# A nanobody against an ArnR1-like winged helix-turn-helix protein

The target was an ArnR1-like winged helix-turn-helix domain-containing protein from Candidatus Bathyarchaeota archaeon.

Target sequence: MGRRRSEVQILTDILNISLNGVKVTRLMYQSNLSYATLQKYLATTQKRGLIKKINNSDGSAEYFTTDRGKLLLDKLKEVTYVLR

Starting nanobody, numbered sequentially along the chain: QVQLVESGGGLVQTGGSLRLSCAASGRTSSIWAYGWFRQAPGKEREFVSSIILEFNKTFYANSVKGRFTISRDNAKNTVYLQMNSLKAEDTAVYYCAATTNDPTSVNSESDFDYWGQGTQVTVSS

Computed backbone of the complex, before any changes:
């Protein structure tokens, strides 16, 4: 029970893992999410300007937490701390 | 609205080093990314390196990885290309580029809106 993540914690993890750029496979593994679930969060976070997809020349893409996403991450960490 | 001026080109022997500079002026606060491209005589202009400012993320063509380093000085609105272990095939006119559009990639000419006039780099054996 105590190890199940809320949606807020999942968002926090995704934003934190993506701070320095991450490919989808590594992001999936590090966030402990299925591909389908991760794609849902990536769609929402990109739409809201929290994560940005940058295409590499080798055909791969990396996901980066934006400045707006970093501001939200700070607030989410604050909420998590208060509710610990 | 953005002007770019390259400097630091010249003649150098194989194995040598050069540092190129690109000074930006105008609406520099609107710049999202810088790039370096090069064009040898009779060839298409090719990607060398780029940097996305928001993420401080750098990119390199395979032919220059480990030898070239892009960096920047935001206070001076200047981007640099440190070129080490130069080879004859690095001989080209080097162009600085910038984009004021929010990029989805930074590895082709079409990704950049503004271009400098170029600086010649010649590597002799």
């Amino acid at each position: 029970m105590g190890r199940r993540r809320s949606e807020v914690q999942i968002l926090t993890d995704i934003l934190n893992i993506s701070l320095n750029g991450v490919k989808v496979t590594r992001l999936m593994y590090q966030s402990n999410l299925s591909y389908a679930t991760l794609q849902k969060y990536l769609a929402t976070t990109q739409k809201r300007g929290l994560i940005k997809k940058i295409n590499n020349s080798d055909g791969s893409a990396e996901y980066f937490t934006t400045d707006r996403g970093k501001l939200l991450l700070d607030k989410l960490k604050e909420v998590t701390y208060v509710l610990r | 609205q953005v002007q770019l001026v390259e400097s630091g080109g010249g003649l150098v022997q194989t194995g040598g080093s050069l540092r190129l500079s690109c000074a930006a002026s105008g609406r520099t606060s609107s710049i999202w990314a810088y790039g370096w491209f090069r064009q040898a005589p009779g060839k298409e202009r090719e990607f060398v390196s780029s940097i996305i400012l928001e993420f401080n993320k750098t990119f390199y063509a395979n032919s220059v990885k480990g030898r070239f380093t892009i960096s920047r000085d935001n206070a001076k609105n200047t981007v640099y290309l440190q070129m080490n272990s130069l080879k004859a095939e690095d001989t080209a006119v080097y162009y600085c580029a910038a984009t004021t559009n929010d990029p989805t990639s930074v590895n082709s000419e079409s990704d950049f809106d503004y271009w400098g006039q170029g600086t010649q780099v010649t590597v002799s054996s």

All structures and binding effects described here came from computation, not from experiment.

## CDR2 and CDR3 against the target's strands

The predicted outcome of F55Y + F59L + N107D was a loss of binding relative to the starting design, the first template. In CDR2, F55 had packed against target K52, I54 and F64; tyrosine exchanged I54 for T66. Binder F59 had rested on target I54, whereas leucine only grazed target N56. In CDR3, D107 turned packing against target S57 into hydrogen bonds. Reduced cover of I54 may have outweighed those bonds, though no swap was isolated.

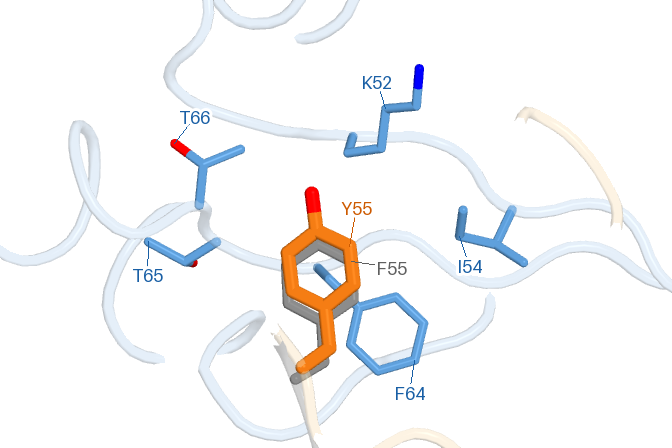
F55Y beside target K52, I54, F64 and T66, with the old side chain gray, the new one orange and target residues blue. These views use one predicted model apiece and draw its polar contacts as dashes; a bond that most other predictions lack is treated as absent in the text.

The binder bearing I52R + K57R + S105D + N107T was predicted to underperform the template badly, and could not be placed reliably on the target. In the template, binder I52 packed against target I54, and binder K57 paired with target E62 while lying against F64. Binder S105 and N107 met target N55 and S57, the former only lightly. Arginine in place of a nonpolar packing residue was one plausible cause among four swaps.

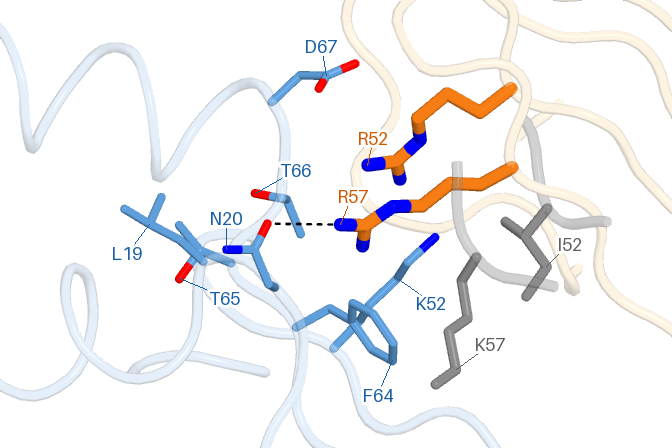
K57R and I52R, with target K52, F64, T66 and D67.

Under F55Y alone, computed affinity fell sharply, and no dependable pose emerged. The added hydroxyl may have been hard to accommodate where the ring met target K52, I54 and F64. The contacts did not explain why the first candidate, also carrying this tyrosine, had suffered less.

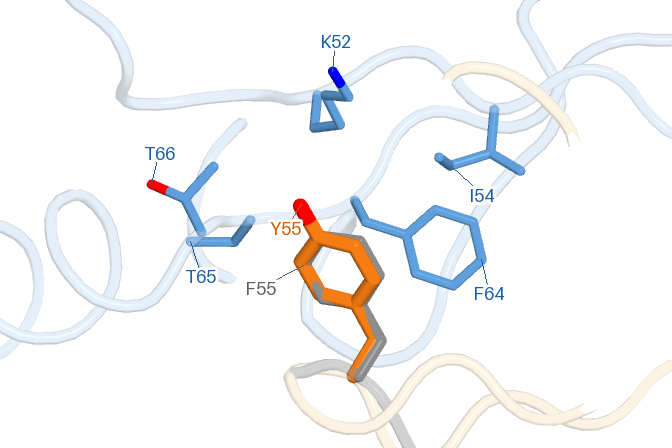
F55Y among target K52, I54, F64 and T66.

Following F55L, the target was expected to be bound less well than by the template, and the binding position became uncertain. Leucine kept the hydrophobic character but lacked the broad, flat ring, which suggested that shape also mattered against target K52, I54 and F64.

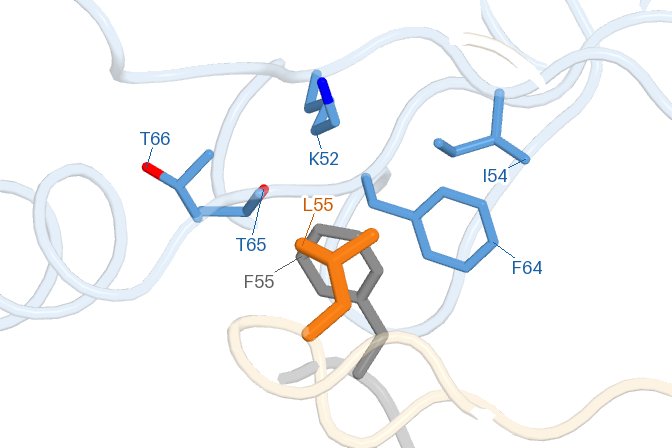
F55L among target K52, I54, F64 and T66.

## CDR3 near target N55 and S57

The modelled outcome of N107L was a gain in binding, and this candidate became the template. Both asparagine and leucine packed against target S57, a loop residue. Leucine may have provided that contact without the cost of taking a polar amide away from water.

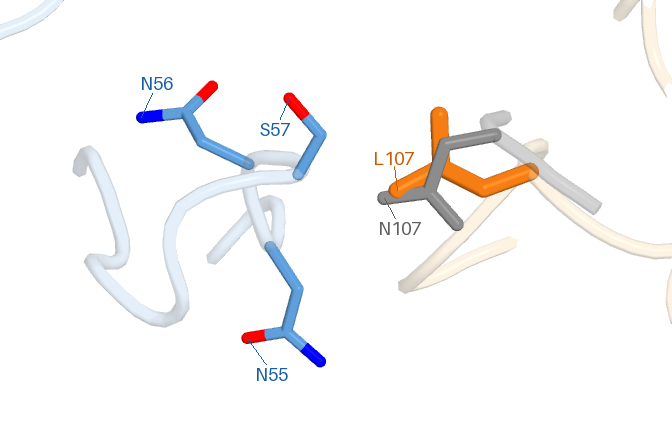
N107L beside target N55, N56 and S57.

The binder bearing T104D was predicted to perform much like the template, and the swap was not kept. Aspartate preserved this CDR3 position's backbone-to-backbone hydrogen bond with target N55 and added a salt bridge to target K52. Binder D102 already paired with that lysine, so a second acid perhaps had little to add.

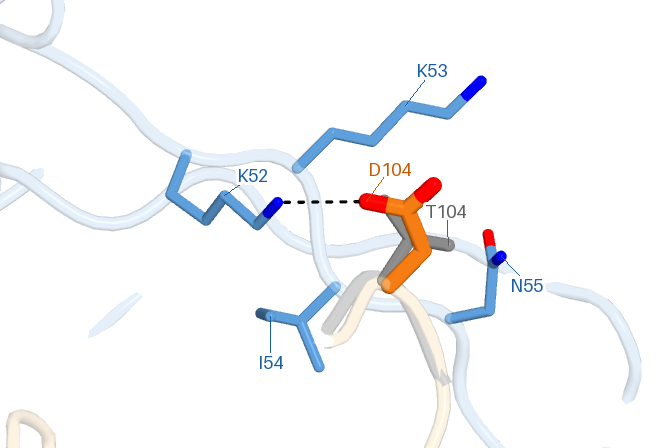
T104D beside target K52, I54 and N55.

## CDR2 around target F64 and T66

Under E54Y + F55L + S105N, computed affinity dropped steeply, leaving no trustworthy pose. Binder E54 had packed against target T66 and D67 and hydrogen-bonded to the D67 backbone. Binder F55 had covered target K52, I54, F64 and, in this template, T66, while binder S105 only brushed target N55. Leucine at 55 had already been unfavorable alone, and disturbing its neighbor probably compounded the damage.

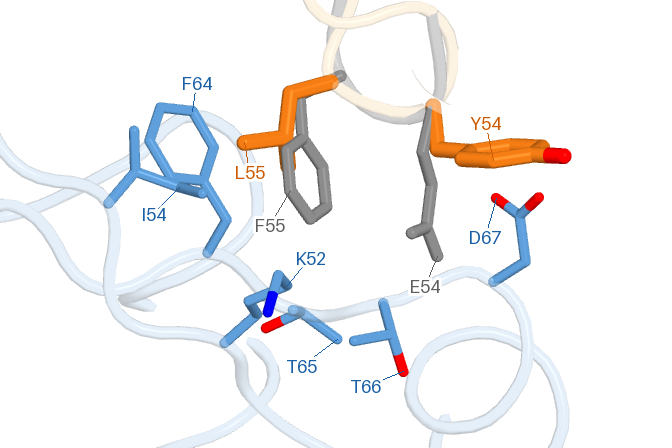
F55L and E54Y laid onto the earlier design's pose, with target K52, I54, F64, T66 and D67.

Following F55Y + F59W + S105D + L107F, the target was expected to be bound far more weakly, and the complex could not be modelled with confidence. The swaps altered both the binder's F55 ring and its L107 contact with target S57. Binder F59 had only skimmed target I54, N55 and N56, and S105 only N55. Tyrosine at 55 could have sufficed for the loss, so little was learned about the others.

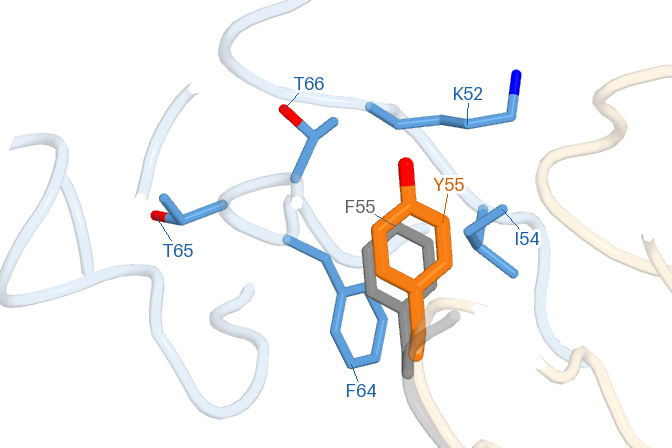
F55Y laid onto the earlier design's pose, with target K52, I54, F64 and T66.

## CDR1 and CDR3 around target K52

The predicted outcome of W32Y + T100D + P103D was a gain in binding, and all three swaps entered the template. In CDR1, W32 had made no steady contact, and tyrosine lightly touched target K52 and I54. CDR3 position 100 had no stable contact either way, while 103 lost its backbone hydrogen bond to target K52.

Binder D102 now bonded to that lysine through its backbone instead of by a salt bridge. Binder K57 gained a hydrogen bond to target N56, and binder T104 lost its bond to target N55. Removing proline may have let CDR3 settle differently, but these mixed changes did not clearly explain the gain.

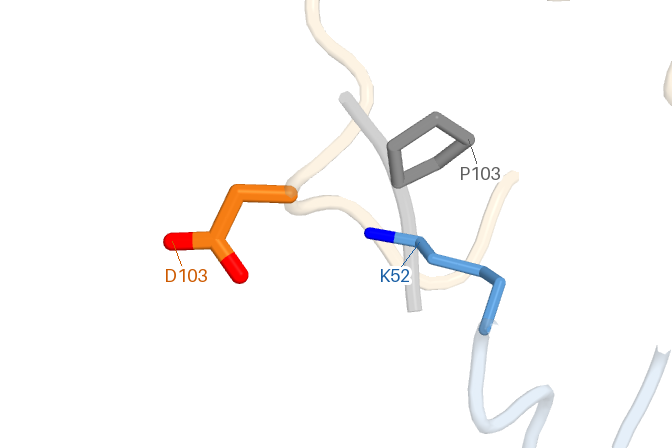
P103D near target K52.

The binder bearing T104V performed like the template in the predictions, and threonine stayed. Neither residue held a steady contact with the target, so exchanging a hydroxyl for a methyl group presumably changed little at the interface.

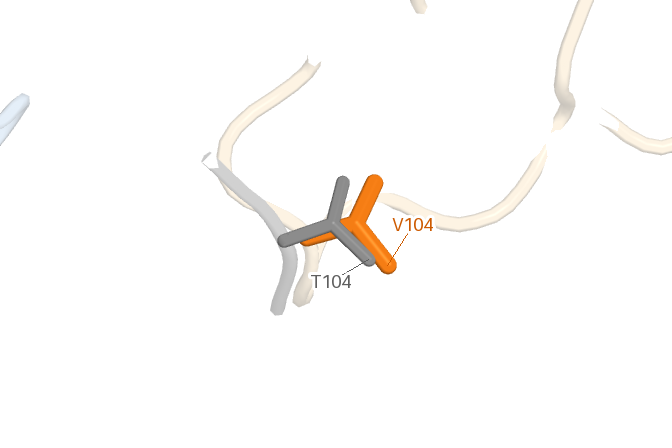
T104V, with no target residue close enough to be drawn.

## The patch formed by target K52, I54 and F64

Under F55V, modelled affinity fell heavily, and the binder had no reliable placement. Valine was probably too short to span target K52, I54, F64 and T66 as the ring had. Together with the leucine and tyrosine results, this pointed to a site that preferred a large, flat side chain without a polar tip.

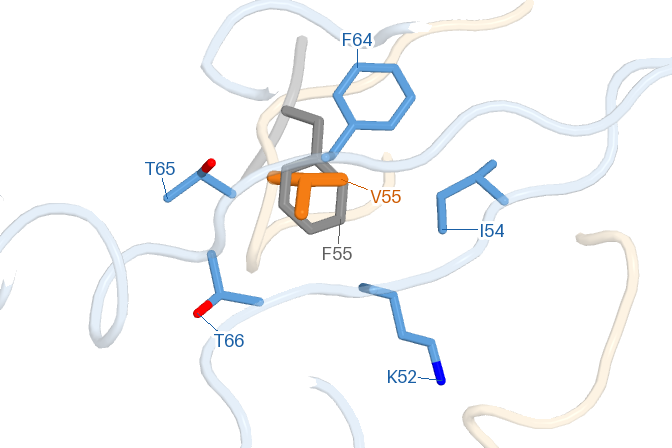
F55V among target K52, I54, F64 and T66.

Following Y32W + N101S + D103N + T104D, the target was expected to be bound better, and this candidate became the template. The restored W32 packed against target K52 and I54, which tyrosine had only grazed. Binder position 101 still made no steady contact, while N103 came into light contact with the same two target residues. Binder D104 formed a salt bridge to target K52 and regained the backbone bond with N55.

Elsewhere, binder D102 added packing against target K52, and binder K57 lost its bond to N56. The acid at 104 may have counted for more now that D102 no longer supplied a salt bridge, but the gain belonged to the four swaps together.

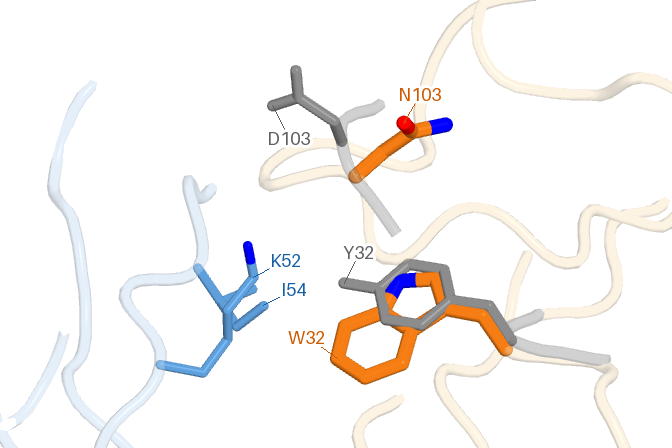
Y32W and D103N beside target K52 and I54.

## The edges at target D67 and N55

The computed outcome of E54Y was a large loss of binding, with no credible pose. Binder E54 lay close to the like charge of target D67, which might have seemed a liability. Yet it also packed against target T66 and D67 and hydrogen-bonded to the D67 backbone, an arrangement that a bulky ring probably could not reproduce.

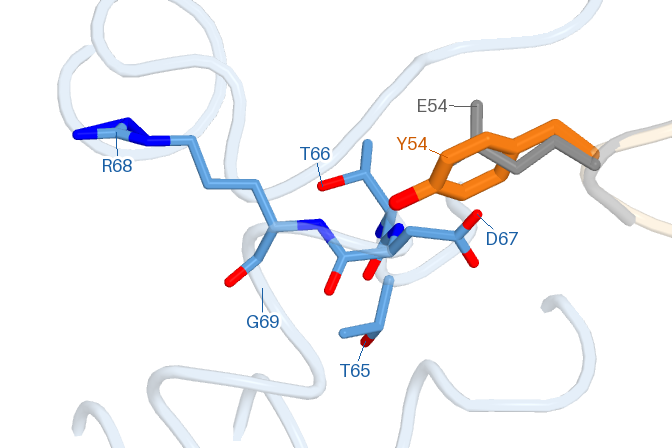
E54Y laid onto the earlier design's pose, with target T66, D67 and R68.

The binder bearing F59Y + D102N + N103T was predicted to underperform the template. At binder position 59, light contacts gave way to a hydrogen bond with the backbone of target N55, and binder K57 regained its bond to target N56. Binder N102 kept the backbone bond to target K52 but lost the packing, while T103 remained marginal. Losing packing and negative charge near the lysine may have cost more than the added bonds returned.

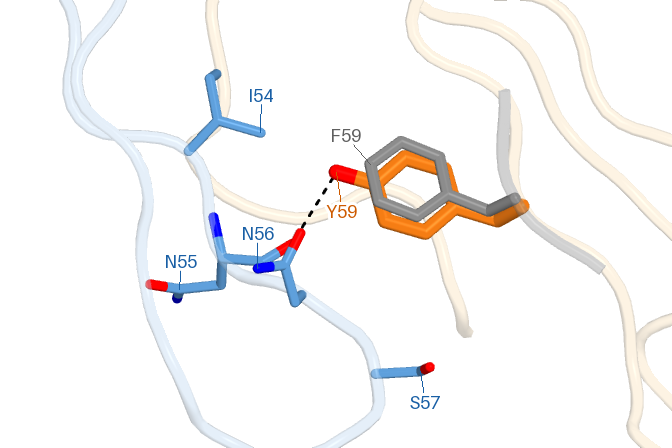
F59Y beside target I54, N55, N56 and S57.

Under E54N, modelled affinity declined. Asparagine removed the charge conflict with target D67 but hardly reached that residue, losing the backbone hydrogen bond and the packing. Binder F55 also lost contact with target T66. With the tyrosine result, this suggested that glutamate's reach and hydrogen bond were worth more than the repulsion cost.

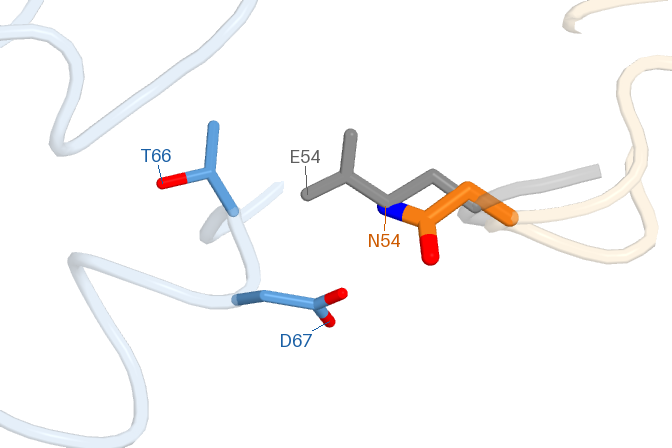
E54N beside target T66 and D67.

## CDR1 against target K52 and I54

Following W32E, the target was expected to be bound less well than by the template. Tryptophan had packed against target K52 and I54, whereas glutamate made no lasting contact despite its opposite charge to the lysine. This position appeared to need a broad surface against the isoleucine and the lysine's hydrocarbon stem.

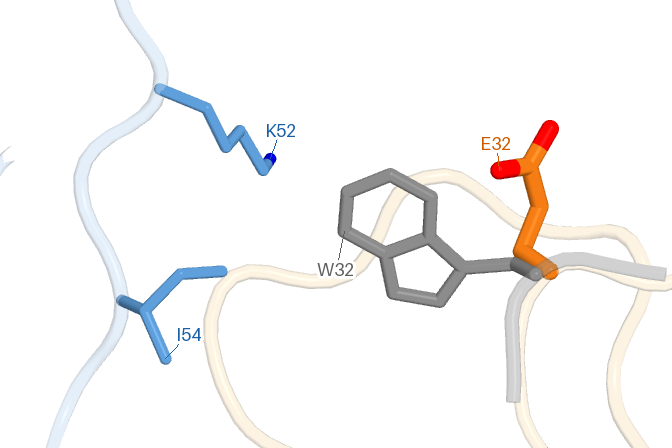
W32E near target K52 and I54.

## What the target wanted from a binder

The best design was the candidate made by Y32W + N101S + D103N + T104D. Relative to the start, it carried T100D + N101S + P103N + T104D + N107L and was predicted to bind far better, with a confidently modelled interface.

Final sequence: QVQLVESGGGLVQTGGSLRLSCAASGRTSSIWAYGWFRQAPGKEREFVSSIILEFNKTFYANSVKGRFTISRDNAKNTVYLQMNSLKAEDTAVYYCAATDSDNDSVLSESDFDYWGQGTQVTVSS

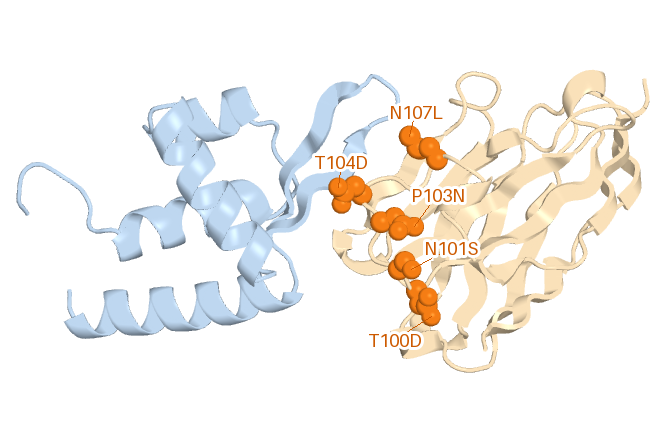
The whole final complex, with the target pale blue, the binder pale orange and side chains that differ from the start as orange spheres.

The predictions favored nonpolar cover of the strand residues K52, I54 and F64 on the target. Binder F55 was central to that cover, supported by tryptophan at 32 and by I52. At the edges, they favored glutamate at binder position 54, reaching the backbone of target D67, and leucine at 107 against target S57.

The best design also placed binder D102 and D104 around target K52, with D104 bonded to the backbone of target N55, and paired binder K57 with target E62. The separate value of these contacts was less certain, as was that of I52.

The predictions argued against tyrosine, leucine or valine at binder position 55, tyrosine or asparagine at 54, and glutamate at 32. Extra hydrogen bonds or better-matched charges brought no predicted gain in the candidates that only traded packing away for them.